# Side-chain replacements in a nanobody against acylphosphatase

Target, acylphosphatase: MRDEGTRRVRVLVSGQVQGVFFRATCAHEAEDAGVSGWVRNRSDGRVEAVFEGRPPAVAHMVAWMRHGPPEARVDAVAVSEEPAVEEPAAEAAPGGRSPSRPGTRAASEPAAGAHGFVVLR

Starting nanobody: EVQLVESGGGLVQPGGSLRLSCTASGMTDGDNAMGWYRQAPGNQRELAATINNVGSIKYADSVKGRFTISRDKNTVYLQMNSLKPEDTAVYYCHLRLEDDSGWIYEYWGQGTQVTVSS

In silico complex, binder last:
Amino acid sequence: MRDEGTRRVRVLVSGQVQGVFFRATCAHEAEDAGVSGWVRNRSDGRVEAVFEGRPPAVAHMVAWMRHGPPEARVDAVAVSEEPAVEEPAAEAAPGGRSPSRPGTRAASEPAAGAHGFVVLR
Amino acid sequence: EVQLVESGGGLVQPGGSLRLSCTASGMTDGDNAMGWYRQAPGNQRELAATINNVGSIKYADSVKGRFTISRDKNTVYLQMNSLKPEDTAVYYCHLRLEDDSGWIYEYWGQGTQVTVSS
Repeated sequence: MRDEGTRRVRVLVSGQVQGVFFRATCAHEAEDAGVSGWVRNRSDGRVEAVFEGRPPAVAHMVAWMRHGPPEARVDAVAVSEEPAVEEPAAEAAPGGRSPSRPGTRAASEPAAGAHGFVVLR
Repeated sequence: EVQLVESGGGLVQPGGSLRLSCTASGMTDGDNAMGWYRQAPGNQRELAATINNVGSIKYADSVKGRFTISRDKNTVYLQMNSLKPEDTAVYYCHLRLEDDSGWIYEYWGQGTQVTVSS
């Protein structure tokens, strides 16, 4: 069974996951993987993210969320599938981004087609 | 621009106490961790203590129970009790900071000498 278009997931991680650069590092990984969506800190201490993109790229992000950045301790991960809201397009496909910079940079504005990865504050 | 201002070093006898402080100016609202690394002559710089913006604390094993890190907004304090000659080092304030654009930067103070000697 194959949906070659777009996969969307919501991921909640628990543990020592805030204050450890989880959001910034997550955005770097998402940009590198060509995944759209967002990441935020929740008031209950968890980190919440939505990833949307090609199924292998989304799977990479889910796997990454199980470990997070080096200073995080991820105690639990909850993954929920959601209906996709983006149409697959070439400019949304992975491979258009290369994180060669020394720091992590959140997507600050959408490209044409209005989709990128955003750190929510 | 981010600047770190350190104070509180000095000369103290074994068993004595010192309190270091470090104030960061120019900080943004992203994730951050502040604290101290120390470097004795001939050694590599090593972690002493850190505290992040949600209050999570880490200590080196060599200072646990003797050093206490605390934080008030952009100022971090290191209370050093029961000082030993092996605590003699230059103590550097350290800040790791996510800026508004999501870039992660590290900043270092100029260092303050702590000398524990009879």

The site spans a target loop, Q18 to F21, and the helix that follows it. Binder D31 in CDR1 lies against target G19 and F21, hydrogen-bonds to the F21 backbone and forms a salt bridge with target R23. CDR2 meets the same loop, while CDR3 surrounds F21 and reaches target A24, E71, R121 and R101 to R105.

The binding effects described here, like the structures behind them, are computed rather than measured. Numbering is sequential along each chain and follows no antibody scheme. Every replacement is made in the working design, meaning the best nanobody so far.

## 1. D31F and W103Y

Together, D31F and W103Y are predicted to destabilize the complex greatly. Phenylalanine cannot form aspartate's salt bridge with target R23, and tyrosine offers less surface than tryptophan to target R101 to R105. The mutant has no reliable pose, so either explanation is an inference.

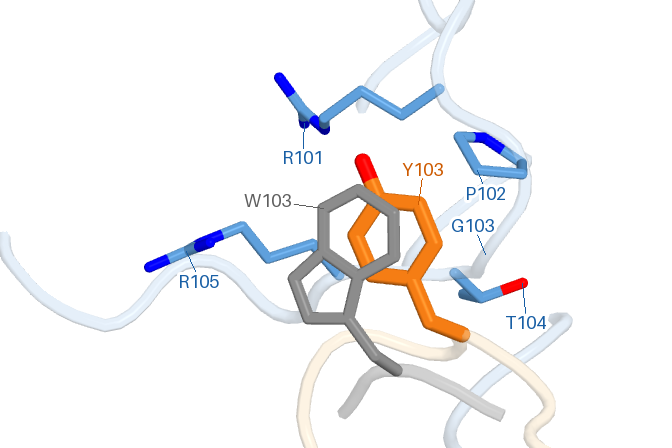
W103Y beside target R101 to R105, with the old side chain gray, the new one orange and target residues blue. These views use one predicted model apiece and draw its polar contacts as dashes; a bond that most other predictions lack is treated as absent in the text.

## 2. D31F, R96G, G102L and I104V

Combining D31F, R96G, G102L and I104V is predicted to destabilize the complex severely. The new contacts are uncertain, but the charges that pair with target R23 and E71 are both gone, and two side chains touching target F21 shrink.

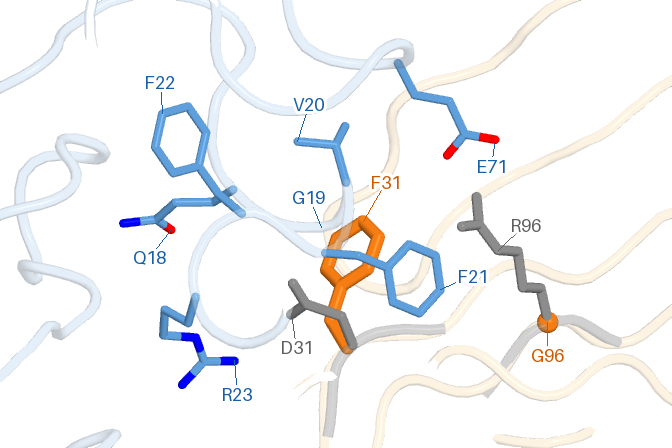
D31F and R96G with target Q18 to R23 and E71.

## 3. S56K, L97M, G102E and I104Y

The set S56K, L97M, G102E and I104Y is predicted to destabilize the complex. Of the original residues, only binder I104 makes substantial contact, with target F21 and A24. Tyrosine may fit poorly there, though no dependable pose confirms this.

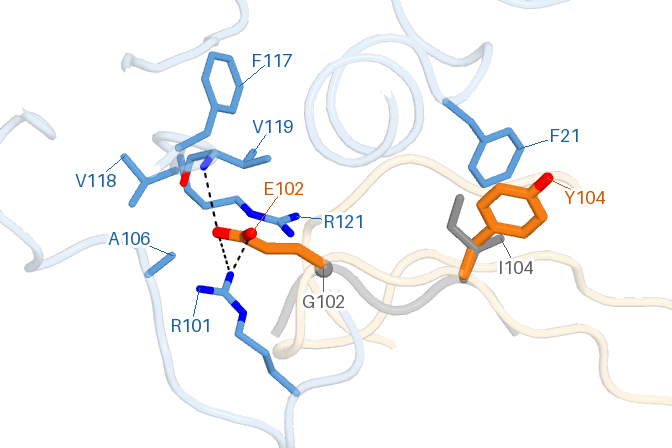
G102E and I104Y near target F21, V119 and R121.

## 4. G30R and N32R

Introducing G30R and N32R is predicted to destabilize the complex. Binder G30 has no lasting contact, and N32 only grazes target G19 and F21. The mutant's placement is unclear, but two added positive charges might repel target R23.

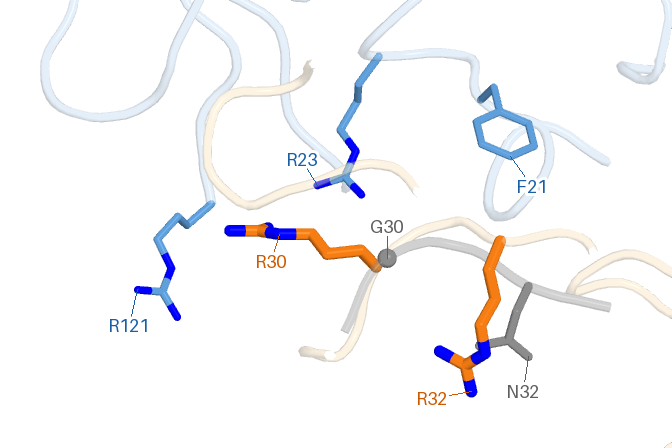
G30R and N32R near target F21, R23 and R121.

## 5. R96A and D99G

With R96A and D99G, predicted stability is about the same, and the working design stays. Alanine still touches target F21 but gives up the salt bridge to target E71, while position 99 remains marginal. Binder D31 gains a hydrogen bond to the target V20 backbone, which may offset the loss.

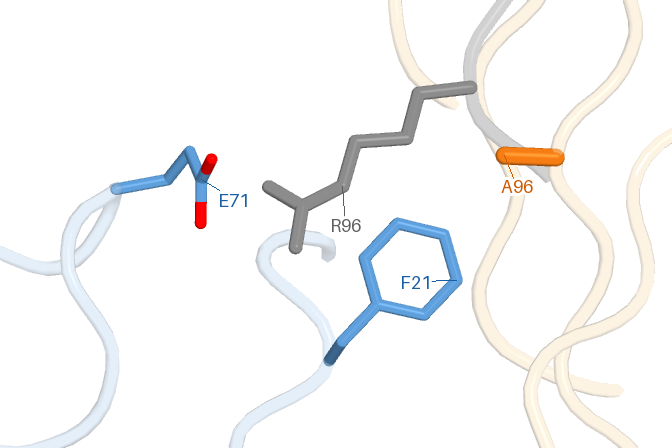
R96A with target F21 and E71.

## 6. D31Y and N53D

The pair D31Y and N53D is predicted to destabilize the complex sharply. Binder N53 only brushes target G19, so losing aspartate's polar contacts at 31 seems the likelier cause. The new geometry is unresolved.

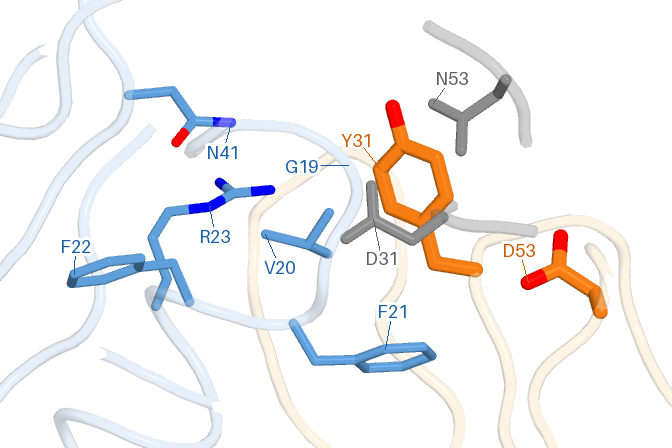
D31Y and N53D with target G19 to R23 and N41.

## 7. D31T and A33F

For D31T with A33F, a large destabilization is predicted, and no trustworthy pose emerges. Threonine is small and polar but has no charge for target R23. Phenylalanine might also crowd target F21, which the original alanine just reaches.

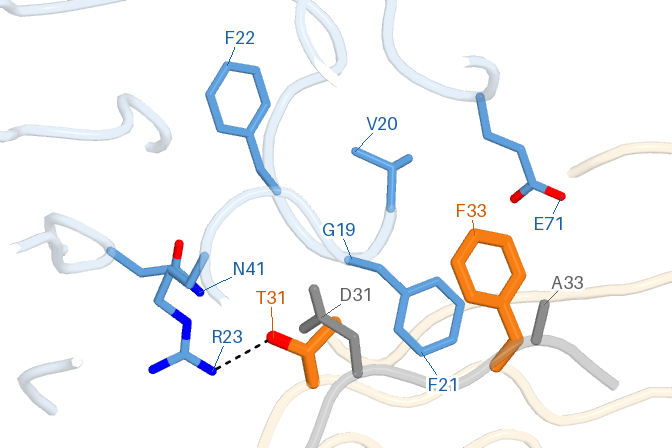
D31T and A33F with target G19 to R23 and E71.

## 8. D31R and G102W

D31R and G102W are predicted to destabilize the complex strongly. Arginine reverses the charge facing target R23, and tryptophan adds bulk where glycine skims target A24 and R121. Repulsion is plausible, although the mutant cannot be placed with confidence.

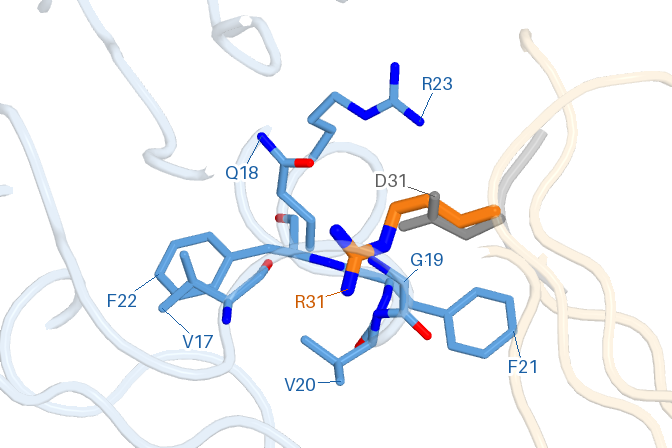
D31R with target V17 to R23.

## 9. D100H and S101P

D100H and S101P leave predicted stability essentially unchanged and are not kept. Position 100 has no steady partner before or after. The pose shifts, and proline rests against target V119, whereas serine only grazes target R105. An added contact need not bring a net gain.

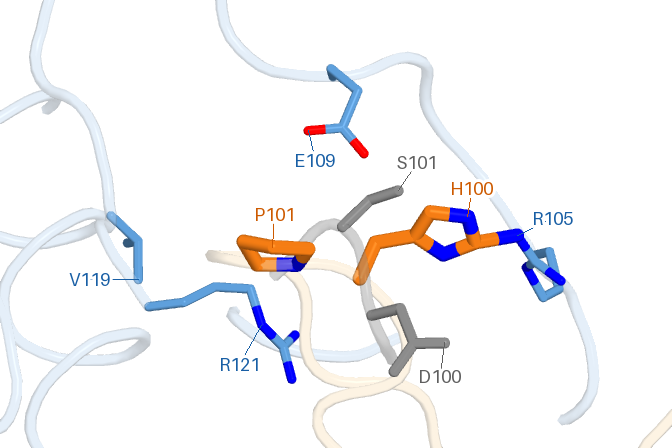
S101P and D100H near target R105, E109, V119 and R121.

## 10. A33I and R96K

Together, A33I and R96K are predicted to stabilize the complex greatly, and this mutant becomes the working design. Where alanine scarcely reaches target F21, isoleucine lies against both F21 and target E71. Lysine preserves arginine's F21 contact and E71 salt bridge as the pose shifts. Fuller packing around the aromatic ring could explain the gain, but neither replacement is tested alone.

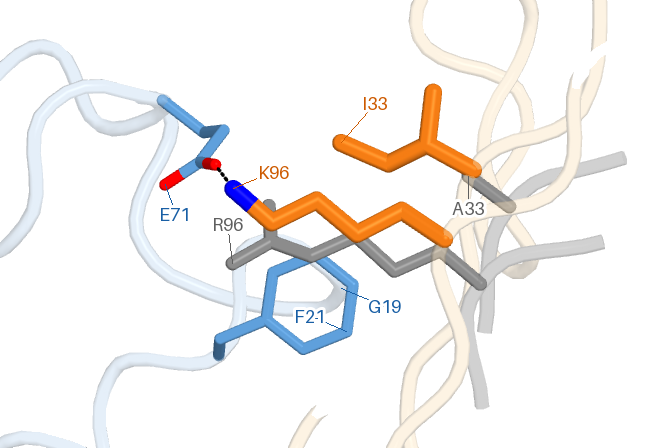
R96K and A33I with target G19, F21 and E71.

## 11. S56E and G102F

Adding S56E and G102F is predicted to stabilize the complex, and both carry forward. Glutamate reaches target Q16, whereas serine has no regular partner. Phenylalanine retains the backbone hydrogen bond that position 102 now makes to target H28 and adds packing against target A24 and V119. Either extension of the interface may help.

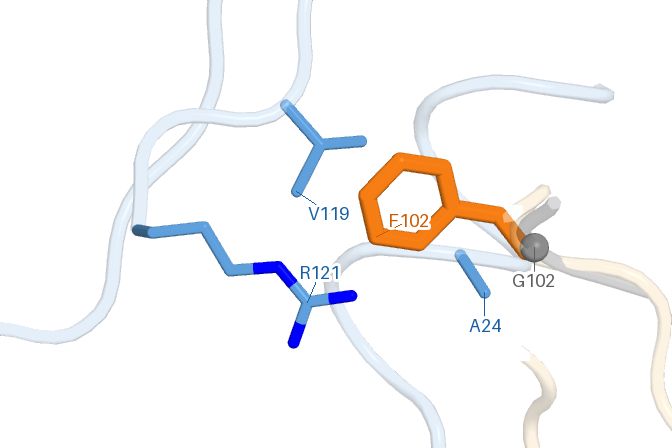
G102F with target A24, V119 and R121.

## 12. D31H and I104M

D31H with I104M is predicted to destabilize the complex severely. In the working design, D31 hydrogen-bonds to the backbones of target V20 and F21 and pairs with R23, a network histidine is unlikely to reproduce. Methionine may also disturb packing against target F21 and A24, but the pose is uncertain.

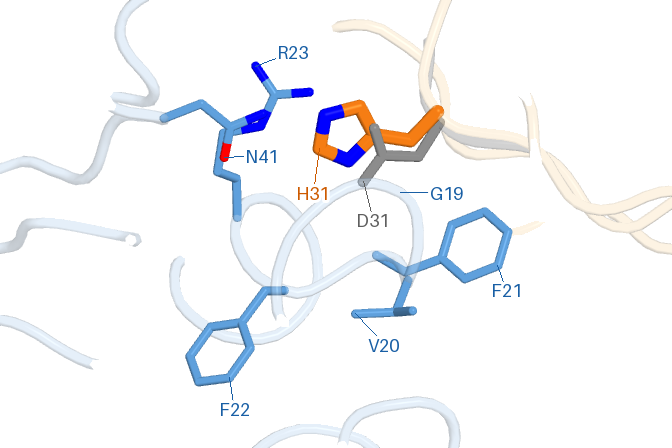
D31H with target G19 to R23 and N41.

## 13. D31N and E98D

The replacements D31N and E98D are predicted to destabilize the complex greatly, leaving no reliable pose. Asparagine keeps aspartate's shape without its charge, which suggests that shape alone is insufficient beside target R23. Shortening binder E98 could also cost its contacts with target F21 and A24.

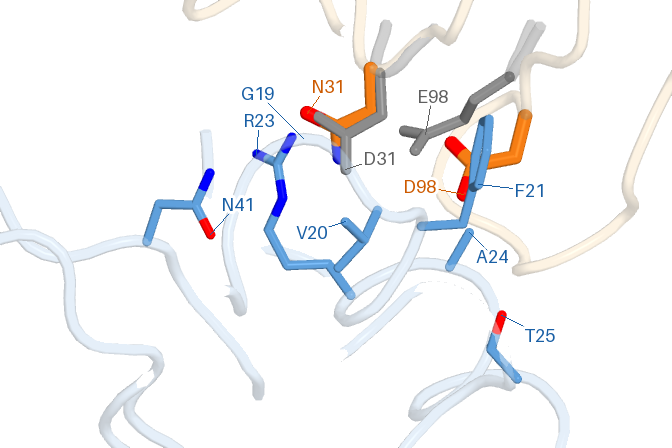
D31N and E98D with target G19 to F21, R23 and A24.

## 14. D31V and F102T

For D31V and F102T, the prediction is a much less stable complex. Valine still touches target G19 and F21 but loses both backbone hydrogen bonds and the salt bridge. Threonine gains a second hydrogen bond to target H28 while losing target V119. The pose shifts, and binder V54 leaves target Q18. Packing at 31 appears to be a poor substitute for the polar network.

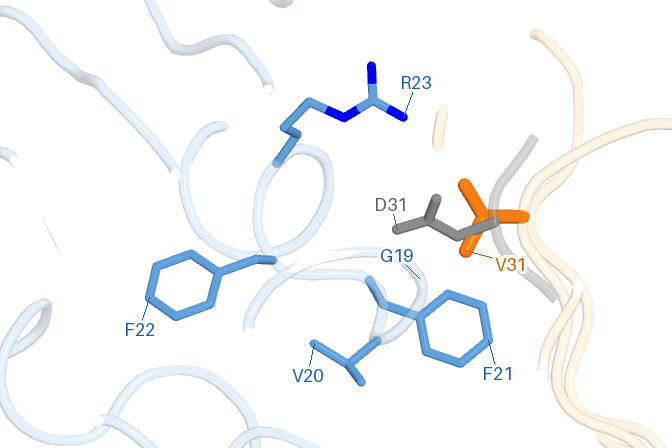
D31V with target G19 to R23.

## 15. D31G, N52S, L97F and D100T

Combining D31G, N52S, L97F and D100T is predicted to destabilize the complex sharply. Glycine removes the carboxylate, and serine may be too short to keep asparagine's hydrogen bond to the target G19 backbone. The other two positions have little or no contact beforehand, and the new arrangement is unresolved.

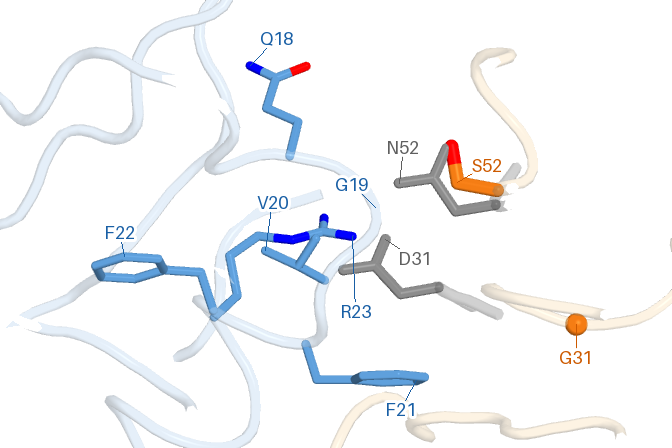
D31G and N52S with target Q18 to R23.

## 16. D31P, K96G, L97F and F102L

D31P, K96G, L97F and F102L are predicted to destabilize the complex strongly. The partners of target R23 and E71 disappear, and proline may distort CDR1. Without a dependable pose, leucine's fit against target A24 and V119 cannot be judged.

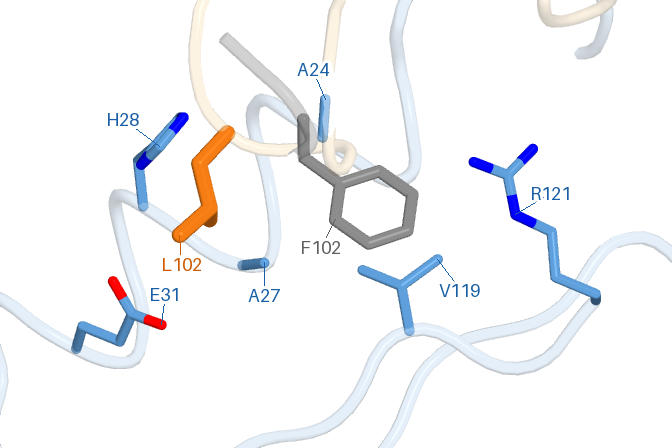
F102L with target A24, H28, V119 and R121.

## 17. V54L, L97E, F102N and I104L

The set V54L, L97E, F102N and I104L is predicted to stabilize the complex, and all four are kept. Asparagine preserves the contacts with target A24, V119 and H28 and adds a hydrogen bond to target R121. Binder L54 still meets target Q18 and G19, and E97 stays peripheral. Binder L104 keeps target F21 but loses A24, while binder E98 loses F21. The new hydrogen bond may outweigh these losses, though its effect is not isolated.

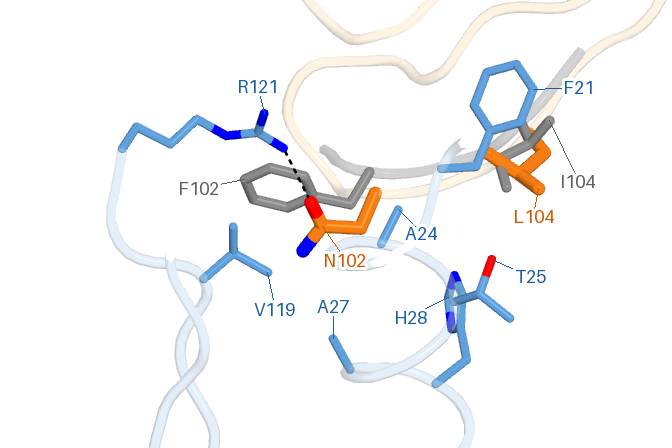
F102N and I104L with target F21, A24, H28, V119 and R121.

## What this target wants

Mutant 17 is the best overall, with a complex predicted to be far more stable than the starting one and a confidently modelled interface. It carries A33I, V54L, S56E, R96K, L97E, G102N and I104L.

Final nanobody: EVQLVESGGGLVQPGGSLRLSCTASGMTDGDNIMGWYRQAPGNQRELAATINNLGEIKYADSVKGRFTISRDKNTVYLQMNSLKPEDTAVYYCHLKEEDDSNWLYEYWGQGTQVTVSS

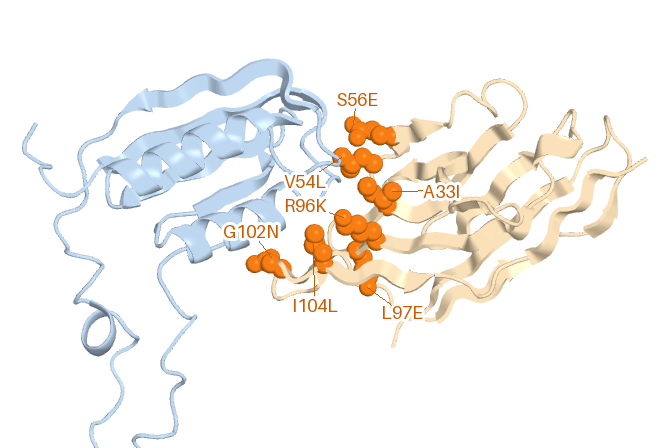
The final complex, with the target pale blue, the binder pale orange and side chains that differ from the start as orange spheres.

The predictions most consistently favor aspartate at binder position 31, where a short, negatively charged side chain suits the target's loop backbone and R23. Every mutant replacing it fares far worse, although each also carries other changes.

Around target F21, they favor aliphatic packing from binder I33, L104 and the stem of K96. That lysine also pairs with target E71, though mutant 5 suggests this salt bridge is dispensable in the starting design. In CDR2, the favored design has N52 to hydrogen-bond to the target G19 backbone, with L54 and E56 reaching target Q18 and Q16.

Along the helix, binder position 102 accommodates phenylalanine or asparagine against target A24 and V119, with asparagine also bonding to target R121. Acidic binder E98 pairs with target R23 and R121, and aromatic binder W103 rests on target H28. The predictions argue against removing the carboxylate at 31, flanking it with positive charges, or trading its polar contacts for hydrophobic bulk.